# A minibinder for a mycobacterial stress-response A/B barrel protein

The starting design is a 73-residue minibinder that rests its first strand and first helix against a stress-response A/B barrel domain-containing protein from Mycobacteriaceae. Every structure here, and every conclusion about binding, is computed rather than measured.

Target: MIISAQRFSFKPGVAENDKRRALASVAALAEAEPVAFAVVGEDLGDPADGFTHGFSIGLADLGALERYFDDPLHAAADRALLPLLQKTVGTGLSDDDDPDLRSKIIELHQRRADRDPEYLALLTAIPEIALLHETRLER

Starting design: MKRPLPVLRPAPGSEPSPALRAEGYRTMLELMQELAQDLDDDLFSDNAEIVVLVADDGITVEYEGRVIATYTP

Modelled complex:
Amino acid sequence: MIISAQRFSFKPGVAENDKRRALASVAALAEAEPVAFAVVGEDLGDPADGFTHGFSIGLADLGALERYFDDPLHAAADRALLPLLQKTVGTGLSDDDDPDLRSKIIELHQRRADRDPEYLALLTAIPEIALLHETRLER
Amino acid sequence: MKRPLPVLRPAPGSEPSPALRAEGYRTMLELMQELAQDLDDDLFSDNAEIVVLVADDGITVEYEGRVIATYTP
Repeated sequence: MIISAQRFSFKPGVAENDKRRALASVAALAEAEPVAFAVVGEDLGDPADGFTHGFSIGLADLGALERYFDDPLHAAADRALLPLLQKTVGTGLSDDDDPDLRSKIIELHQRRADRDPEYLALLTAIPEIALLHETRLER
Repeated sequence: MKRPLPVLRPAPGSEPSPALRAEGYRTMLELMQELAQDLDDDLFSDNAEIVVLVADDGITVEYEGRVIATYTP
């Protein structure tokens, strides 16, 4: 199982109705074929980290992750959510013991960037992004 | 302990082109691949910030506020 999790914040001045619609589009990812579960809601971490919301997506394997990148519900959620974001930080968790799993996930992101210029334009318009980033708070 | 992954953002005061932003993202992914492959990256501390900055005229990689690489299109 691969869990893809995101912590994010909205740009100043985003209307509450736009936030609700974007969050509903993320919640609808639970209906996408490759998605085992989707959870979206308020971020429960330290408010000083600067995040307000987050989501977690469950995927059975790398094949499911690749199909998720091409899923039309995912494309719809990206169009609704990404233009509203000030920053997003992604993390991953997996019980797969493949020592190359992290490199293979990054390769799928590289392939997505090559195949989907509309997504890449939406993503890179976000002021601050990280993928597979772990929270760097006190250790 | 895993090494920190880079963060991508525009340099302060910059409005980089969509093409340069895309190149910055590809640079970030390439750096993530280097870190994921465990290529002699003991030079980075585990809690250090790595930032890929997209300026109007190029891309810089900073490690804890110091420039360690530059790319000019």

The binder's strand runs alongside the target's E128 to H133, with a backbone hydrogen bond from binder L8 to target I129. The binder's helix lies across the target's helices: Y25 sits against A113, L120, L123 and T124, L29 against H109 and Q110, and M32 against I106 and L131. Binder R26 forms a salt bridge with D114, and binder Q33 hydrogen-bonds to S103 and Q110.

Each candidate is made from the template, the best design so far, and compared with it. Substitutions are always in the binder, and the residues they contact are the target's.

## The strand and the helix face

Do L8Y and Q37N improve complementarity with the target?

Prediction: No, binding is about unchanged, and the template stays. Y8 keeps leucine's backbone bond and packing with I129 and also reaches T124. N37, a carbon shorter than glutamine, loses the hydrogen bond to S103. The effects may cancel, or both may be small.

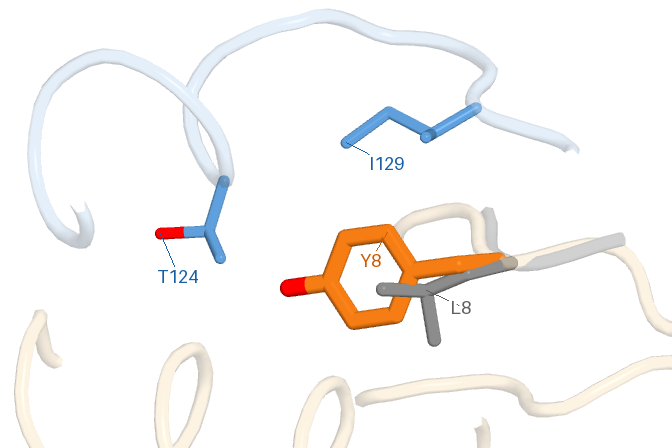
L8Y beside target T124 and I129, with the old side chain gray, the new one orange and the target's residues blue. Here and below, any dashes link polar atoms that lie close in one sampled model; some don't hold up in repeat predictions, and the text doesn't count them.

Are K2M, L29F and N47S expected to increase affinity?

Prediction: No, a large decrease is expected, and the template stays. The candidate has no reliable pose from which to read contacts. Of the replaced residues, only L29 held steadily to the target, at H109 and Q110. A rigid ring may fit poorly there, but the substitutions cannot be judged separately.

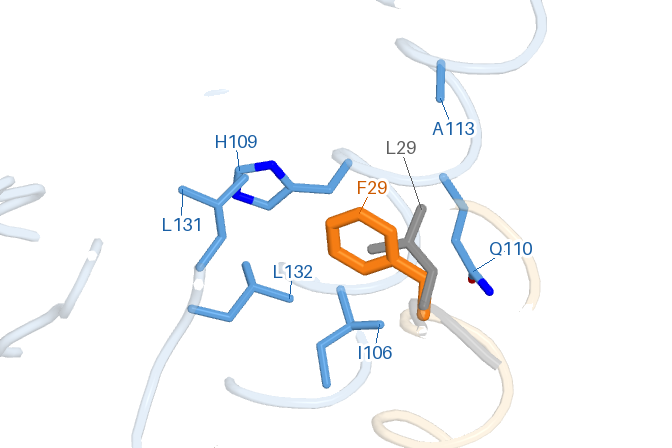
L29F with target I106, H109, Q110, A113, L131 and L132.

Do V7T and R26K make this a weaker binder?

Prediction: No, a stronger one, and it becomes the template. V7 lay against E128, whereas T7 lies against A130. K26 preserves the salt bridge to D114 and adds packing on A113. Threonine keeps valine's strand-friendly branching while adding a hydroxyl, which may suit a partly exposed edge, though either substitution could supply the gain.

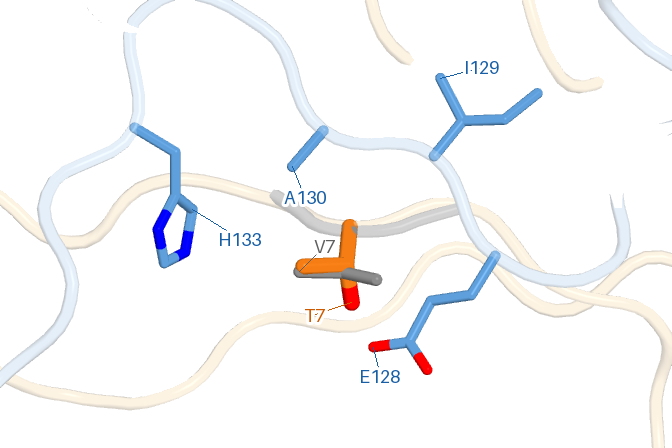
V7T with target E128, I129, A130 and H133.

## The ends of the helix

How do A22Q, A36N and D38P alter the interaction?

Prediction: It is enhanced, and all three enter the template. Q22 extends alanine's contact with L120 to T124. N36 still rests on R102 and now hydrogen-bonds to it, while loop position 38 has no steady contact before or after. Binder L5 and R9 also gain packing on E134 and E128, respectively. The longer reach of the two amides plausibly helps, but neither is tested alone.

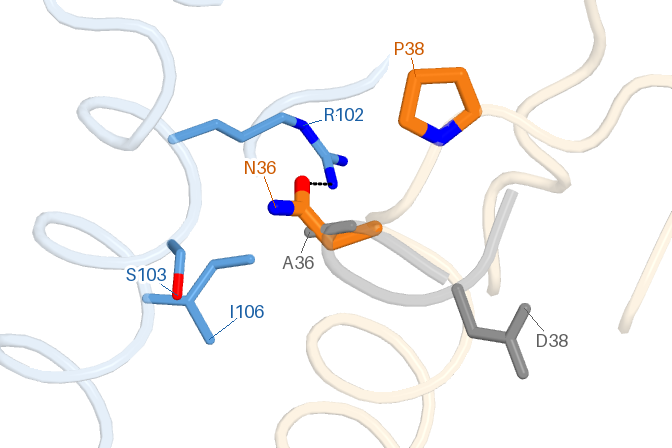
A36N and D38P with target R102, S103 and I106.

Do R21Q and E30K give a better fit to the target?

Prediction: No, binding worsens greatly, so the template stands. R21 packed on T124, but the shorter Q21 only grazes T124 and A125. Position 30 hardly meets Q110 with either charge, yet binder Q33 loses its hydrogen bond to that residue. These modest changes do not fully explain so large a drop.

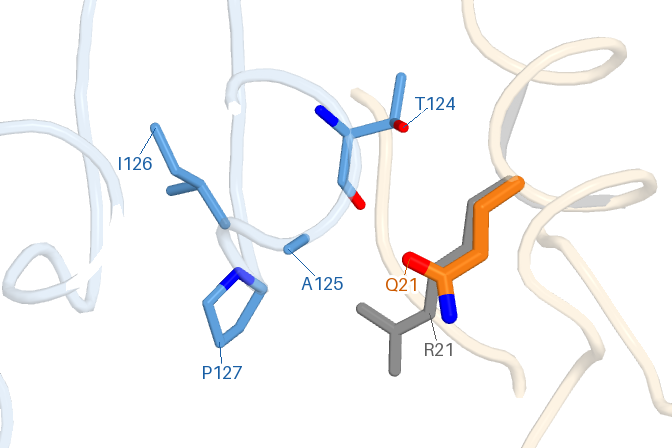
R21Q with target T124, A125, I126 and P127.

## The N-terminal strand

Should P4F and P6I raise affinity for the target?

Prediction: Yes, an increase is expected, and this is the new template. Neither proline engaged the target much. Now F4 forms a backbone hydrogen bond with H133 and packs on H133 and T135, while I6 pairs with the backbone of L131. Proline lacks an amide hydrogen, so replacing it probably lets the strands pair further.

The pose shifts as well. Binder K2 pairs with T135, M1 meets R136, and L5 leaves H133. Binder R3 moves from the like-charged R102 to E134.

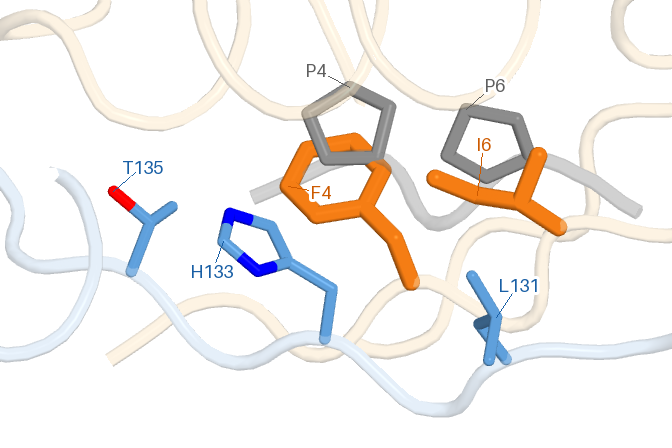
P4F and P6I with target L131, H133 and T135.

Do F4Y, T7M and L8D weaken binding?

Prediction: Yes, it is weaker, and the template is retained. Y4 reproduces phenylalanine's contacts. M7 keeps A130 but loses E128, which T7 also touches in this template. D8 keeps the backbone bond to I129 but gives up the packing that both leucine and tyrosine provide. A short, charged side chain beside that hydrophobic residue is a plausible cost.

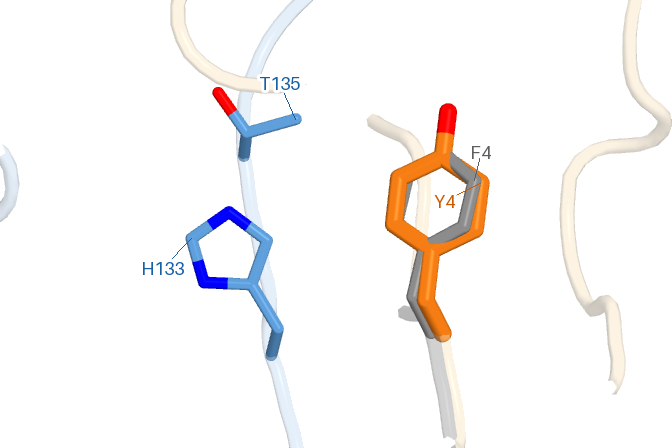
F4Y with target H133 and T135.

## The middle of the helix

What do K26Q, M32V and Q33H do to the interaction?

Prediction: It is diminished, and none is kept. Q26 trades the D114 salt bridge and A113 packing for a hydrogen bond to Q110. The shorter V32 still touches I106 and H133, but loses L131 and the hydrogen bond from its backbone to H133. H33 retains I106 without glutamine's bonds to S103 and Q110. Any of these losses could contribute.

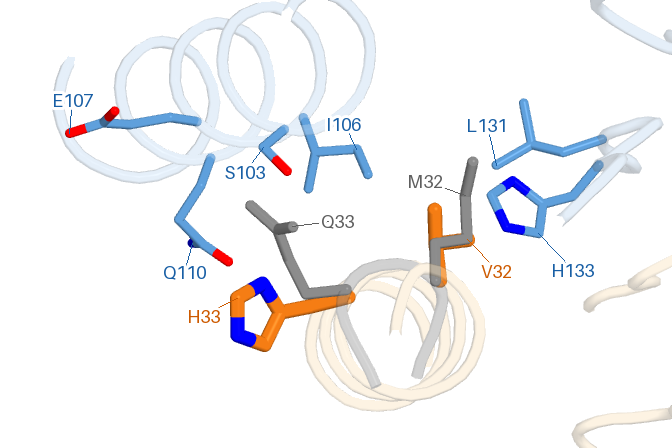
M32V and Q33H with target S103, I106, E107, Q110, L131 and H133.

Do K26R and A55R improve complementarity?

Prediction: No, binding is essentially unchanged, so the template stays. R26 keeps the D114 salt bridge and hydrogen-bonds to the backbone of A113, where lysine packed. Position 55 has no steady contact either way. Both positive residues seem acceptable at 26, which hints that V7T mattered more in the earlier gain.

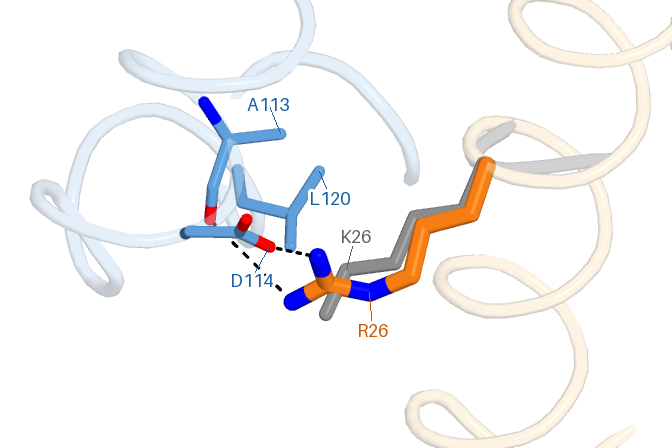
K26R with target A113, D114 and L120.

## Strand and helix together

Are R3K, F4R and Q33E expected to increase affinity?

Prediction: No, a large decrease is expected, and the template stands. K3 meets E134 as arginine did. R4 keeps the backbone bond to H133 but loses the ring's packing on H133 and T135. E33 retains a hydrogen bond to S103 while losing Q110 and I106. Unlike glutamine, charged glutamate cannot donate side-chain hydrogen bonds, which may account for part of the drop.

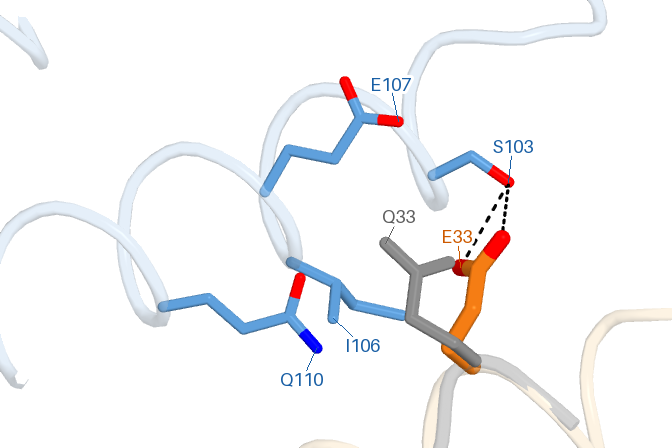
Q33E with target S103, I106, E107 and Q110.

Do R3S and M28F make this a weaker binder?

Prediction: Yes, far weaker, and neither is kept. In the template, R3 lies against E134 and M28 against L131, but this candidate has no dependable pose. Serine may be too short, or phenylalanine too rigid to take methionine's place. The cause remains open.

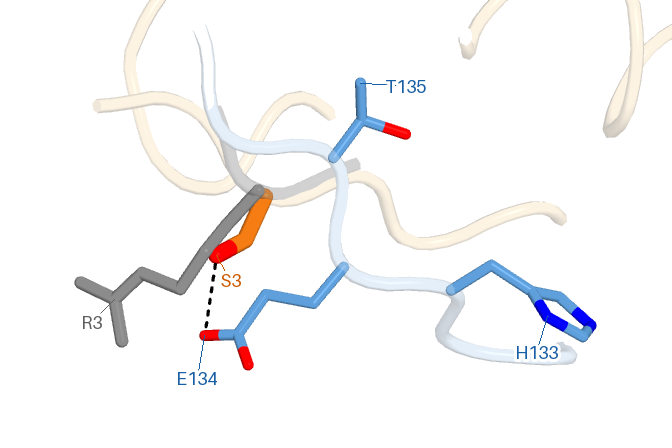
R3S with target H133, E134 and T135.

How do F4I and N36A affect the interaction?

Prediction: It is left much as it was, as is the template. I4 keeps the backbone bond and packing with H133 but lets go of T135. N36, which rests on H133 in this template, gives way to an alanine touching R102 and S103. Binder L35 gains contact with H133. Apparently neither a ring at 4 nor an amide at 36 is essential.

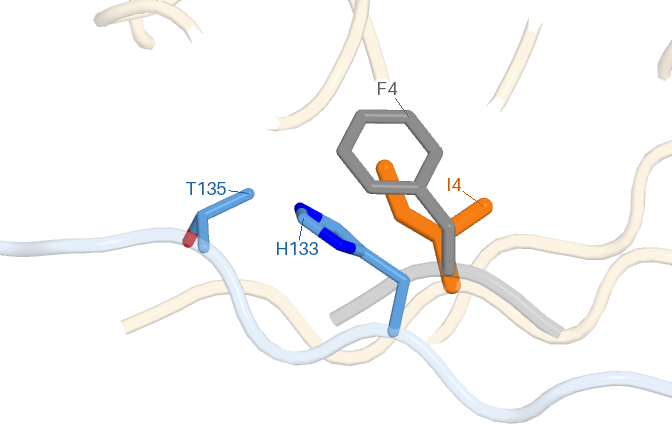
F4I with target H133 and T135.

Do R3Y, L5Y and Y25L improve the fit?

Prediction: No, binding worsens sharply, and the template remains. Y3 keeps E134, now with a hydrogen bond, and adds L132. Y5 packs on L132, which leucine only brushed. L25 holds L120, L123 and T124 but no longer reaches A113, and binder M32 loses H133. Those losses may outweigh the gains, although the contacts do not settle which substitution is responsible.

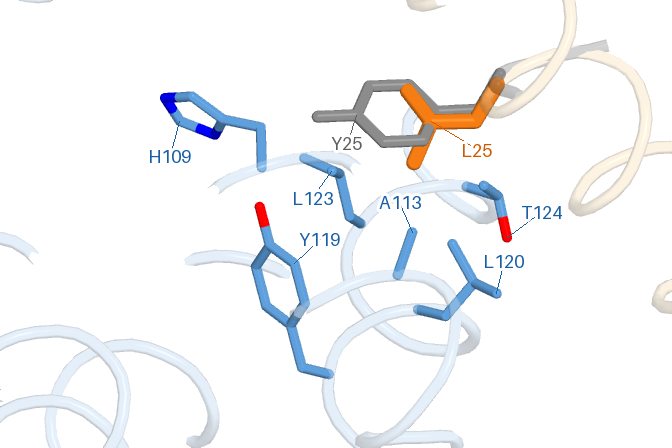
Y25L with target H109, A113, Y119, L120, L123 and T124.

## Around target I106 and L131

Should M32W and Q37S raise affinity?

Prediction: No, little change is expected, and the template stays. W32 keeps methionine's packing on I106, L131 and H133, adds H109, and hydrogen-bonds to H133. Position 37 has no steady contact before or after. The site seems to have room for a large hydrophobic ring without rewarding it.

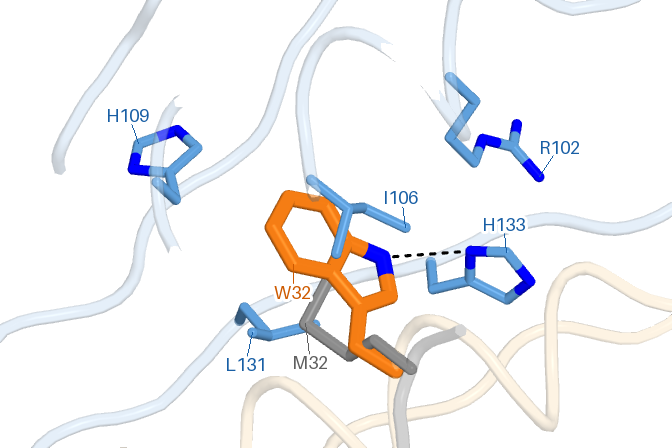
M32W with target R102, I106, H109, L131 and H133.

Do M32R and N36I weaken binding?

Prediction: Yes, greatly, and neither is kept. R32 stays against I106 and L131 but loses H133. I36 also leaves H133, packing on R102, S103 and I106, with a hydrogen bond from its backbone to T135. Since methionine and tryptophan both fit at 32, placing a charge against hydrophobic residues is a likely penalty, though I36 may share the blame.

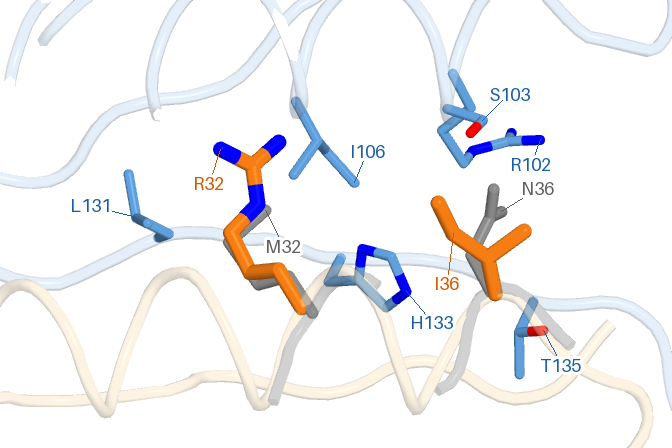
N36I and M32R with target R102, S103, I106, L131, H133 and T135.

How do L5I and L29Y alter the interaction?

Prediction: It is diminished, so the template stands. I5 packs on A130 and L132, which leucine only skimmed. Y29 keeps H109 and Q110 and adds I106 and L131. The added contacts do not explain the decline. Both candidates with a ring at 29 fare worse, suggesting crowding, but each carries other substitutions.

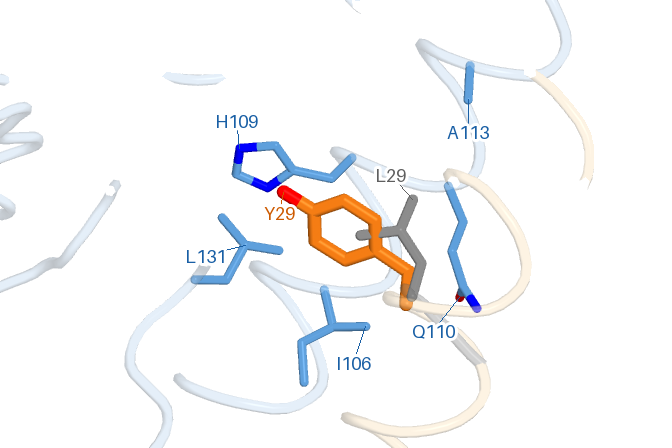
L29Y with target I106, H109, Q110, A113 and L131.

## What the target wants

The best design carries P4F, P6I, V7T, A22Q, R26K, A36N and D38P. It is predicted to bind far better than the starting design, with a confidently modelled interface.

Final design: MKRFLITLRPAPGSEPSPALRQEGYKTMLELMQELNQPLDDDLFSDNAEIVVLVADDGITVEYEGRVIATYTP

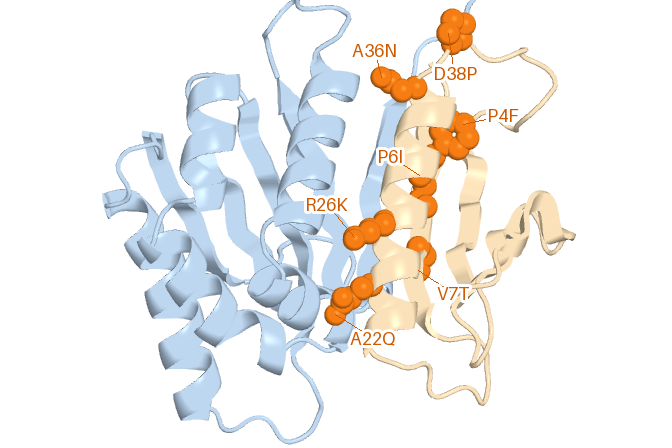
The whole final complex, with the target pale blue, the binder pale orange and the side chains that differ from the start as orange spheres.

The predictions favor an extended strand pairing, with binder positions 2, 4, 6 and 8 bonded to the backbones of target T135, H133, L131 and I129. They favor phenylalanine or isoleucine at 4, isoleucine at 6, threonine at 7, and leucine or tyrosine at 8, with R3 kept beside target E134.

On the binder's helix, they favor R21 and Q22 near target T124, tyrosine at 25 spanning A113 to T124, and lysine or arginine at 26 facing D114. M28, L29 and methionine or tryptophan at 32 cover the patch around target I106, H109 and L131. Glutamine at 33 links S103 and Q110, while 36 accepts asparagine or alanine.

The predictions argue against prolines in the pairing strand, charges at 4, 8, 32 or 33, rings at 28 or 29, and smaller side chains at 21, 25 or 32. These preferences are tentative because every candidate combines substitutions, and added contacts alone do not ensure better predicted binding.